# Designing a minibinder around a loop tryptophan

A tryptophan sits on a loop of our target, its broad indole ring right next to a phenylalanine. The target is a DUF4352 domain-containing protein from the *Rhodococcus erythropolis* group, and the binder is a helical miniprotein of 92 residues. All structures and binding effects here are computed, and only experiments could confirm them.

Target sequence: MAPETKSPTTTTKHEQVATGLGTEVRDGKFGFVVTKVETGLATIGKGSSWFSETAEGQFVVVYVDVTNTSNKSQYYASSNQVLIDEQGREFTNNFSAEFGLEGDDKGAGDINPGITRSTRVVFDIPVGAVPVAIEVHDSMFSGGARINFN

Starting binder: MTFKELLDLAKQLAELFKELGESESPVKVVEFIIEEIEQIIKDLEIDEDMTLEEFAEYLASNENYAGHPFNTPANMKQFLERIIEKAKKKLQ

Structure prediction before any mutation:
Amino acid sequence: MAPETKSPTTTTKHEQVATGLGTEVRDGKFGFVVTKVETGLATIGKGSSWFSETAEGQFVVVYVDVTNTSNKSQYYASSNQVLIDEQGREFTNNFSAEFGLEGDDKGAGDINPGITRSTRVVFDIPVGAVPVAIEVHDSMFSGGARINFN
Amino acid sequence: MTFKELLDLAKQLAELFKELGESESPVKVVEFIIEEIEQIIKDLEIDEDMTLEEFAEYLASNENYAGHPFNTPANMKQFLERIIEKAKKKLQ
Repeated sequence: MAPETKSPTTTTKHEQVATGLGTEVRDGKFGFVVTKVETGLATIGKGSSWFSETAEGQFVVVYVDVTNTSNKSQYYASSNQVLIDEQGREFTNNFSAEFGLEGDDKGAGDINPGITRSTRVVFDIPVGAVPVAIEVHDSMFSGGARINFN
Repeated sequence: MTFKELLDLAKQLAELFKELGESESPVKVVEFIIEEIEQIIKDLEIDEDMTLEEFAEYLASNENYAGHPFNTPANMKQFLERIIEKAKKKLQ
């Protein structure tokens, strides 16, 4: 009768929902957890005297908890992270927009062993582009690891 | 522009902020930029006299680099130049 065991819907899998957020992915000396992704922002730092930025397309802000899993102090840089959209296009961070973010998060710096830093990475991508993943890197030369947003 | 000149732009902005009487917060942002430039130089063991164009070509041709985009030095340059121009206008 109806092939309950055969289903095109199983290829869409109910288990793939949001498996990337909150899940730790490791690359080299760091563990990374994406906790939130904001999209469609036109400006960052609107109230800043010096550090207000307007996107050429849209700003995407990726919230990442970064844990130093090694036994020595290690330097983290948001500039090593790569955003990937649904077309497979790769984007570097928008360095200047990160200074417009509220709080003291600088997007870079030393992290002591075992410490988790909650940080953000800002990207400027085309209007209408759909971010699907961030490739996280512990350094400029690491192979990185992919975190899917959905 | 070289990495040494990029560092000099950041130092120039820090001095302009101090001349304008800015609080510690904007000056700390510039100090952070200097720290990141120095970290790039250290990690890649490059000469400060390397230009930002040579750096971009180096990364594009380096098989050991992961091949992902990295345009932070160029973004730093554009950011610093824009803010310096604004700071100079405020000093006039």

The target's site includes that aromatic pair, Trp50 and Phe51, a helix bearing Phe95 and Phe99, and another loop with Met140 and Phe141. Each mutant is made from and compared with the parent, the best design so far. Replaced residues always belong to the binder.

## Leu20Asn/Ile83Lys

Leu20 in helix 1 and Ile83 in helix 4 both pack against the target's Trp50. The mutant ranks far lower and is dropped. No reliable pose emerges, plausibly because polar side chains make a poor pocket for the indole.

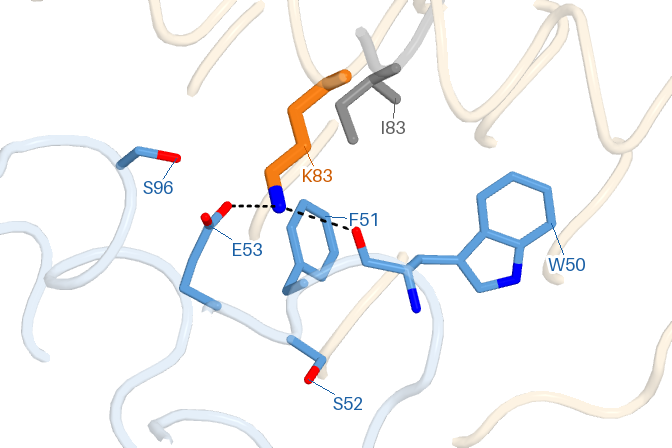
Ile83Lys near target Trp50, Phe51 and Glu53, with the old side chain gray, the new one orange and target residues blue. In every panel, a dashed line is a polar contact in that particular model; only those that persist from model to model count as bonds in the text.

## Phe17Glu/Glu22Phe/Phe70Tyr

Phe17 in helix 1 and the loop residue Glu22 touch target Trp50, Glu22 also by hydrogen bond. Phe70, in another loop, meets target Ser79 and Met140. This combination is predicted to be strongly deleterious, so the parent stays. Without a dependable pose the cause is uncertain, though putting a charge at position 17 is a suspect.

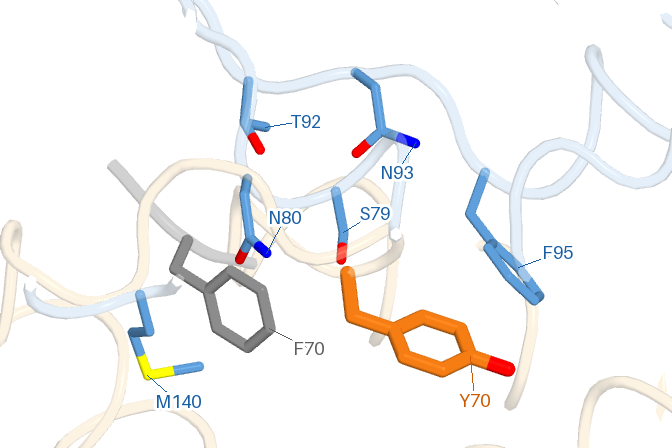
Phe70Tyr, overlaid on the parent's pose, near target Ser79, Phe95 and Met140.

## Val29Lys/Gly67Asn

Val29 in helix 2 rests against target Phe51 and Phe99, while Gly67 in a loop grazes target Glu90. The predicted effect is neutral, and neither is kept. Lys29 preserves the packing, presumably through its hydrocarbon stem, and hydrogen-bonds to the target backbone at Phe99 and Leu101. Asn67 makes no lasting contact.

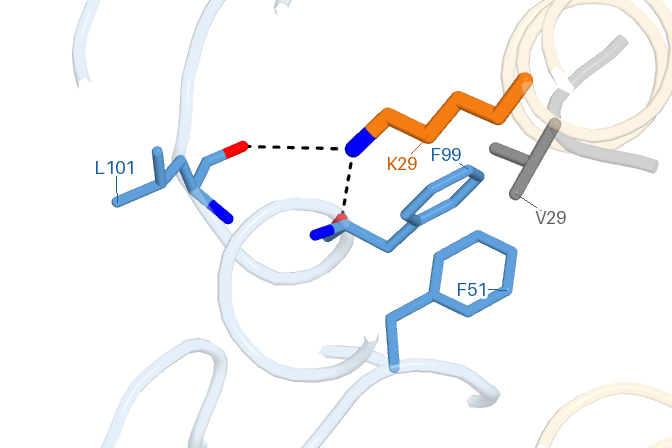
Val29Lys beside target Phe51, Phe99 and Leu101.

## Leu20Trp/Ile33Leu

Leu20 lies against target Trp50, and Ile33 in helix 2 against target Phe95 and Phe99. The mutant underperforms in silico and is set aside. Leu33 keeps its partners, but Trp20 and binder Glu22 both lose hold of Trp50, suggesting the larger ring fits poorly.

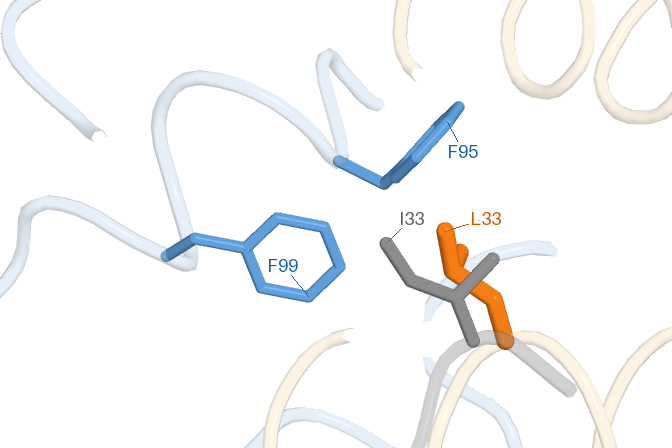
Ile33Leu against target Phe95 and Phe99.

## Glu22Asp/Arg82His

Glu22 hydrogen-bonds to target Trp50, and Arg82 in helix 4 forms a salt bridge with target Glu53. Ranking far lower, this mutant is discarded. Both new side chains only skim those partners. They are probably too short, and histidine is also mostly uncharged.

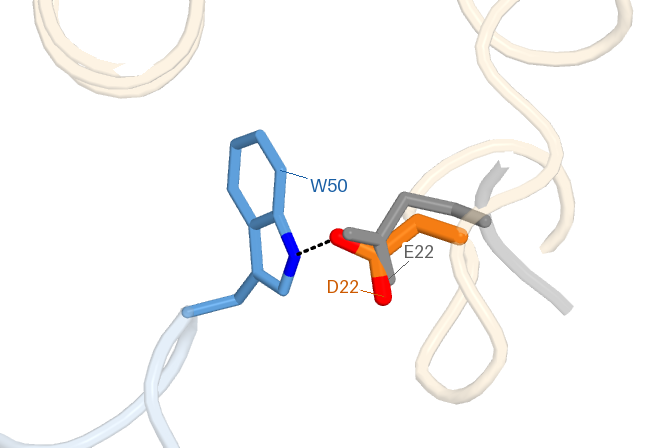
Glu22Asp next to target Trp50.

## Ser25His/Asp43Glu/Pro69Ala

Ser25 and Asp43 in helix 2 have no stable target contacts, while the loop's Pro69 touches target Glu90, Phe91 and Thr92. The trio is predicted to be beneficial and becomes the parent. His25 packs on target Phe51 and hydrogen-bonds to the Phe99 backbone, Glu43 bonds to the Met140 backbone, and Ala69 settles against Ser79. Longer reach at two idle positions may explain the gain, though no replacement is tested alone.

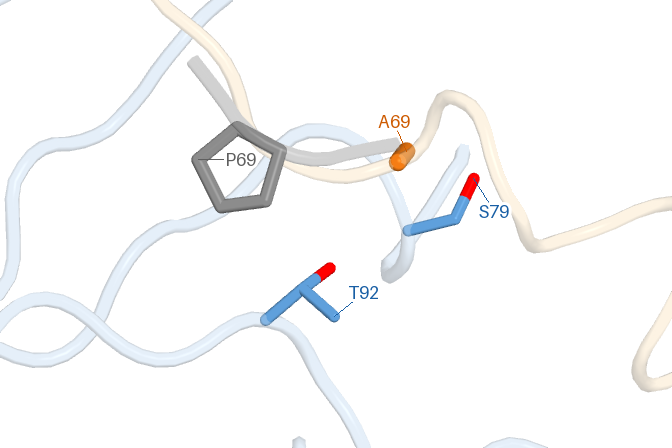
Pro69Ala near target Ser79 and Thr92, with the old binder overlaid on the new pose.

## Phe32Thr/Ala66Pro

Phe32 in helix 2 covers target Phe99, Gly107 and Ala108. Ala66, in a loop, touches nothing consistently. This mutant outperforms the parent in silico and takes its place. Thr32 makes only glancing contact, whereas Pro66 packs against target His137 and Phe141. Proline may also stiffen the loop, but either replacement could be responsible.

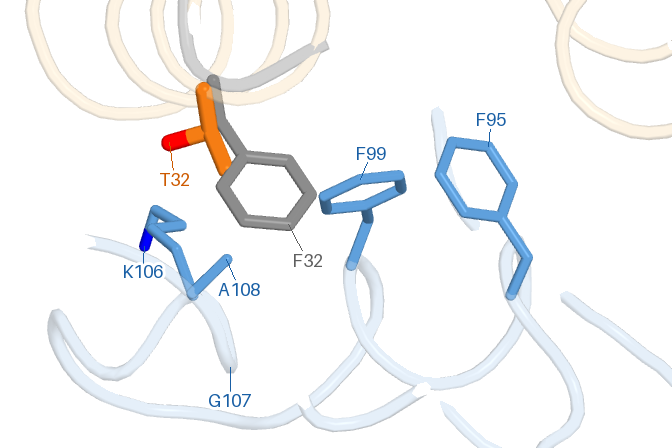
Phe32Thr near target Phe99, Lys106 and Ala108.

## Glu22Leu/Lys28Trp/Phe79Tyr

Glu22 bonds to target Trp50, and Lys28 in helix 2 brushes target Lys106. Phe79 in helix 4 contacts target Phe51, Phe95, Ser96 and Phe99. The ranking is essentially unchanged, and the parent stays. Leu22 packs on Trp50 without the bond, Trp28 reaches Phe99 and Lys106, and Tyr79 retains only Phe95 and Ser96. Gains and losses may cancel.

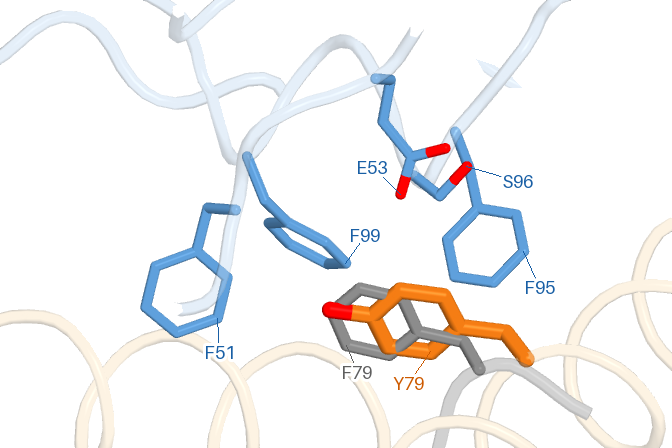
Phe79Tyr among target Phe51, Phe95, Ser96 and Phe99.

## Glu35Phe/Glu43Gln/Leu44Asp

Along helix 2, Glu35 grazes target Tyr75, Glu43 bonds to the Met140 backbone, and Leu44 packs on Met140 and Phe141. The prediction is strongly deleterious, and the mutant is rejected. Phe35 gains packing on Tyr75, but Gln43 loses the bond and Asp44 disengages. A carboxylate likely suits this greasy loop poorly as a substitute for leucine.

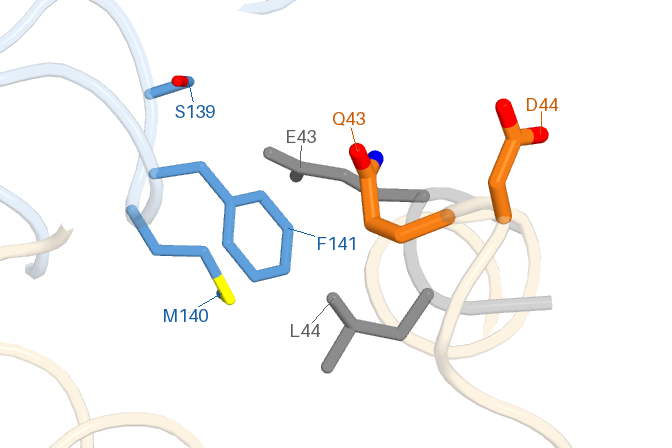
Glu43Gln/Leu44Asp by target Ser139, Met140 and Phe141.

## Glu35Gly/His68Gln

Glu35 lightly touches target Tyr75. The loop's His68 packs on target Val82 and Glu90 and hydrogen-bonds to the latter. The pair is predicted to be neutral and is not adopted. Gln68 keeps the Glu90 bond, so an amide can apparently stand in for the imidazole, and Gly35 has little contact to lose.

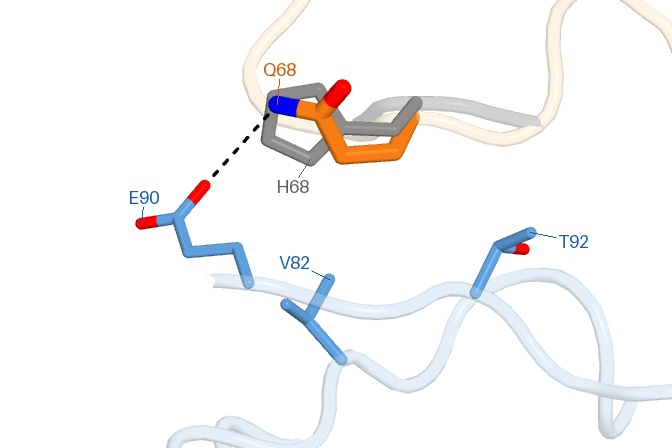
His68Gln near target Val82, Glu90 and Thr92.

## Leu20Pro/Ile83Leu/Lys86Ala

All three original residues touch target Trp50, and Lys86 in helix 4 also bonds to the Ser49 backbone. The mutant ranks lower and goes no further. Leu83 and Ala86 still meet the indole, but the Ser49 bond is gone and Pro20 loses contact. Proline may also distort helix 1.

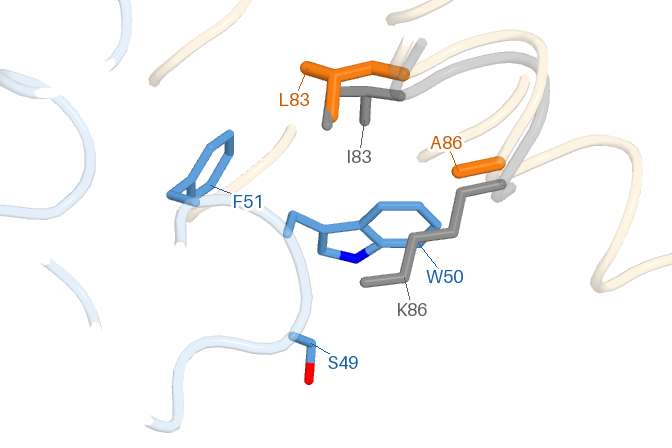
Ile83Leu/Lys86Ala beside target Ser49, Trp50 and Phe51.

## Glu19Lys/Tyr65Leu

Glu19 in helix 1 has no regular partner on the target, while the loop's Tyr65 lies against target Met140 and Phe141. The pair underperforms in silico and is dropped. Lys19 stays idle, and Leu65 reaches only Phe141. Binder Leu59 and the Glu43 hydrogen bond also let go, hinting that tyrosine's ring supports its neighbors.

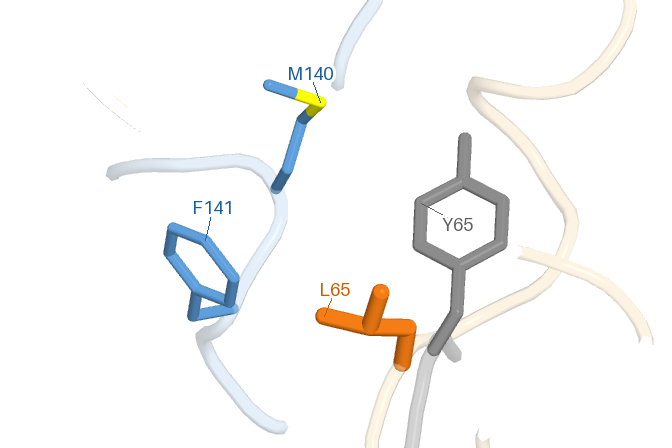
Tyr65Leu against target Met140 and Phe141.

## Glu36Ile/Ile83Lys

Glu36 in helix 2 hydrogen-bonds to target Ser79, and Ile83 packs on target Trp50. A large fall in rank leaves the parent in place. The pose shifts, with Ile36 out of contact and Lys83 touching Trp50 and bonding to its backbone. Losing a polar anchor while charging the pocket may unseat the binder.

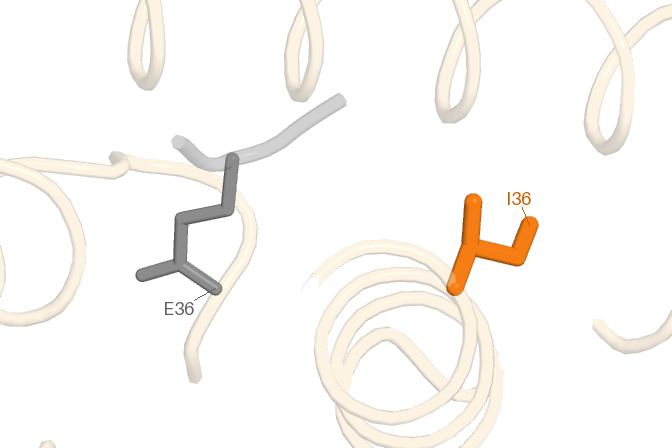
Glu36Ile, with the old binder overlaid on the new pose and no target residue close enough to draw.

## Met76Leu/Ile83Lys

In helix 4, Met76 contacts target Phe95 and Ile83 contacts target Trp50. The result is predicted to be deleterious, so neither is retained. Leu76 keeps Phe95, and Lys83 adds a Trp50 backbone bond and a salt bridge to target Glu53. Yet binder Pro26 and Ile33 lose aromatic contacts, so the polar gains may come at packing's expense.

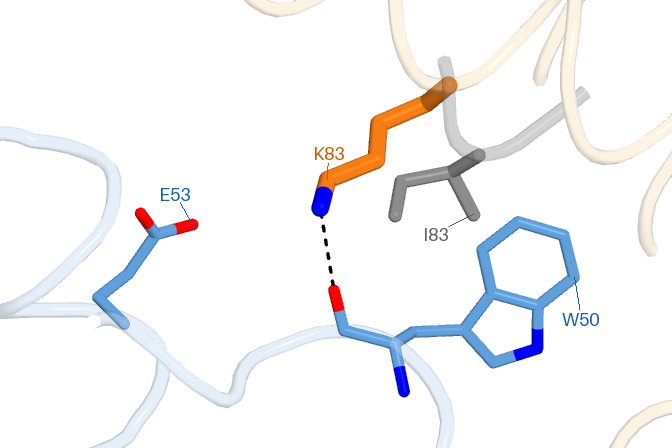
Ile83Lys with target Trp50 and Glu53.

## Val29Glu/Gln39Ala/Lys86Arg

Val29 touches target Phe51 and Phe99, Gln39 in helix 2 touches Tyr75, and Lys86 meets Ser49 and Trp50. This mutant ranks far below the parent and is abandoned. The replacements keep their packing partners, Arg86 now bonding to the Trp50 backbone, but binder His25 comes loose. Glutamate may tolerate the aromatic patch less well than lysine, whose stem is longer.

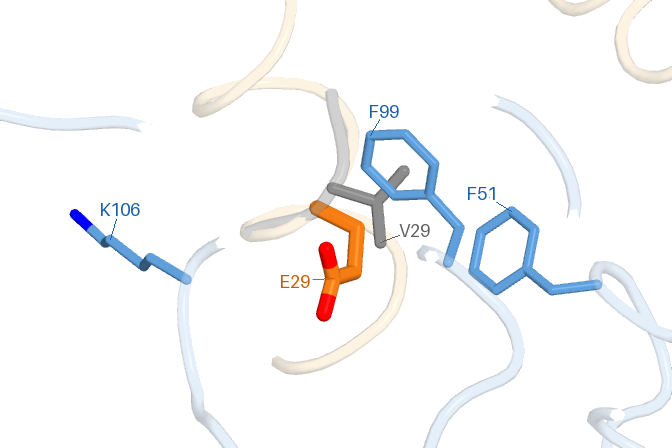
Val29Glu near target Phe51, Phe99 and Lys106.

## Gln39Asn/His68Gln

Gln39 packs on target Tyr75, and His68 on target Val82 and Glu90. Together these replacements underperform badly in silico and are not kept. Asn39 still touches Tyr75, but Gln68 swings to the target's Ser139 and Met140 backbone, and binder Glu36 loses Ser79. Since Gln68 was tolerated earlier, suspicion falls on Asn39 or the combination.

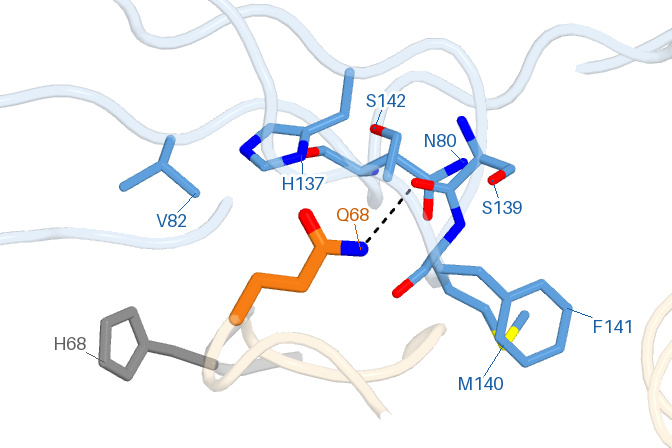
His68Gln near target Val82, Ser139 and Met140.

## Tyr65Leu/Arg82Lys

Tyr65 packs on target Met140 and Phe141, and Arg82 pairs with target Glu53. The mutant ranks lower, and the parent stands. Lys82 preserves the salt bridge, while Leu65 brings the same losses at binder Glu43 and Leu59 as before, making it the likelier cause.

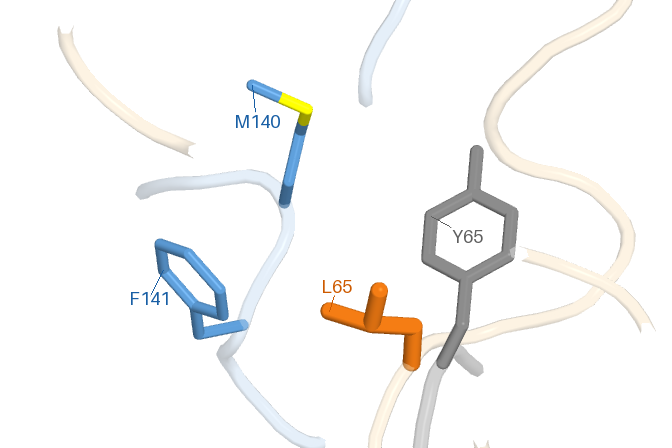
Tyr65Leu beside target Met140 and Phe141.

## The resulting design

The best design carries Ser25His/Phe32Thr/Asp43Glu/Ala66Pro/Pro69Ala. It ranks far higher than the start, with a confidently predicted interface.

Final binder: MTFKELLDLAKQLAELFKELGESEHPVKVVETIIEEIEQIIKELEIDEDMTLEEFAEYLASNENYPGHAFNTPANMKQFLERIIEKAKKKLQ

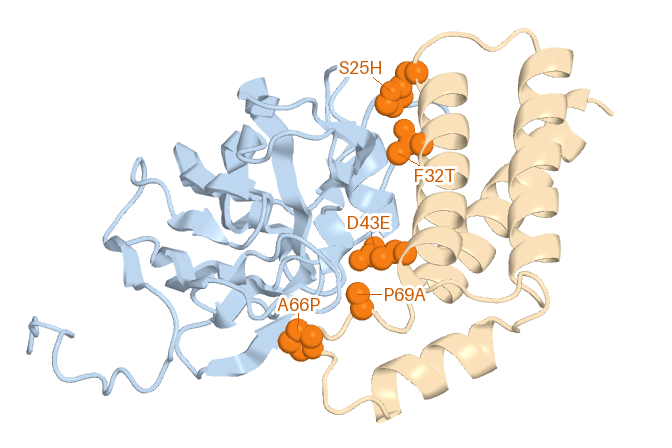
The final complex, with the target pale blue, the binder pale orange and side chains that differ from the start as orange spheres.

## What this target wants

The predictions favor nonpolar cover for the target's aromatic residues. Binder Phe17, Leu20, Pro26 and Ile83 surround Trp50, while Val29, Ile33, Met76 and Phe79 cover the patch formed by Phe51, Phe95 and Phe99. The target's Met140 and Phe141 loop is best served by hydrophobic Leu44 and Leu59, an aromatic ring at 65 and probably Pro66.

Polar side chains appear to need reach. Binder His25, Glu43 and Lys86 bond to target backbone, Glu36 to Ser79, and His68 to Glu90, while a long cation at 82 meets Glu53. Position 32 needs no large ring, and 35 seems permissive.

The modelled results argue against lysine at 83, acids at 17, 29 or 44, leucine at 65, replacing Leu20, and shortening residues 22 or 39. These warnings are inferences, since every mutant combines several replacements.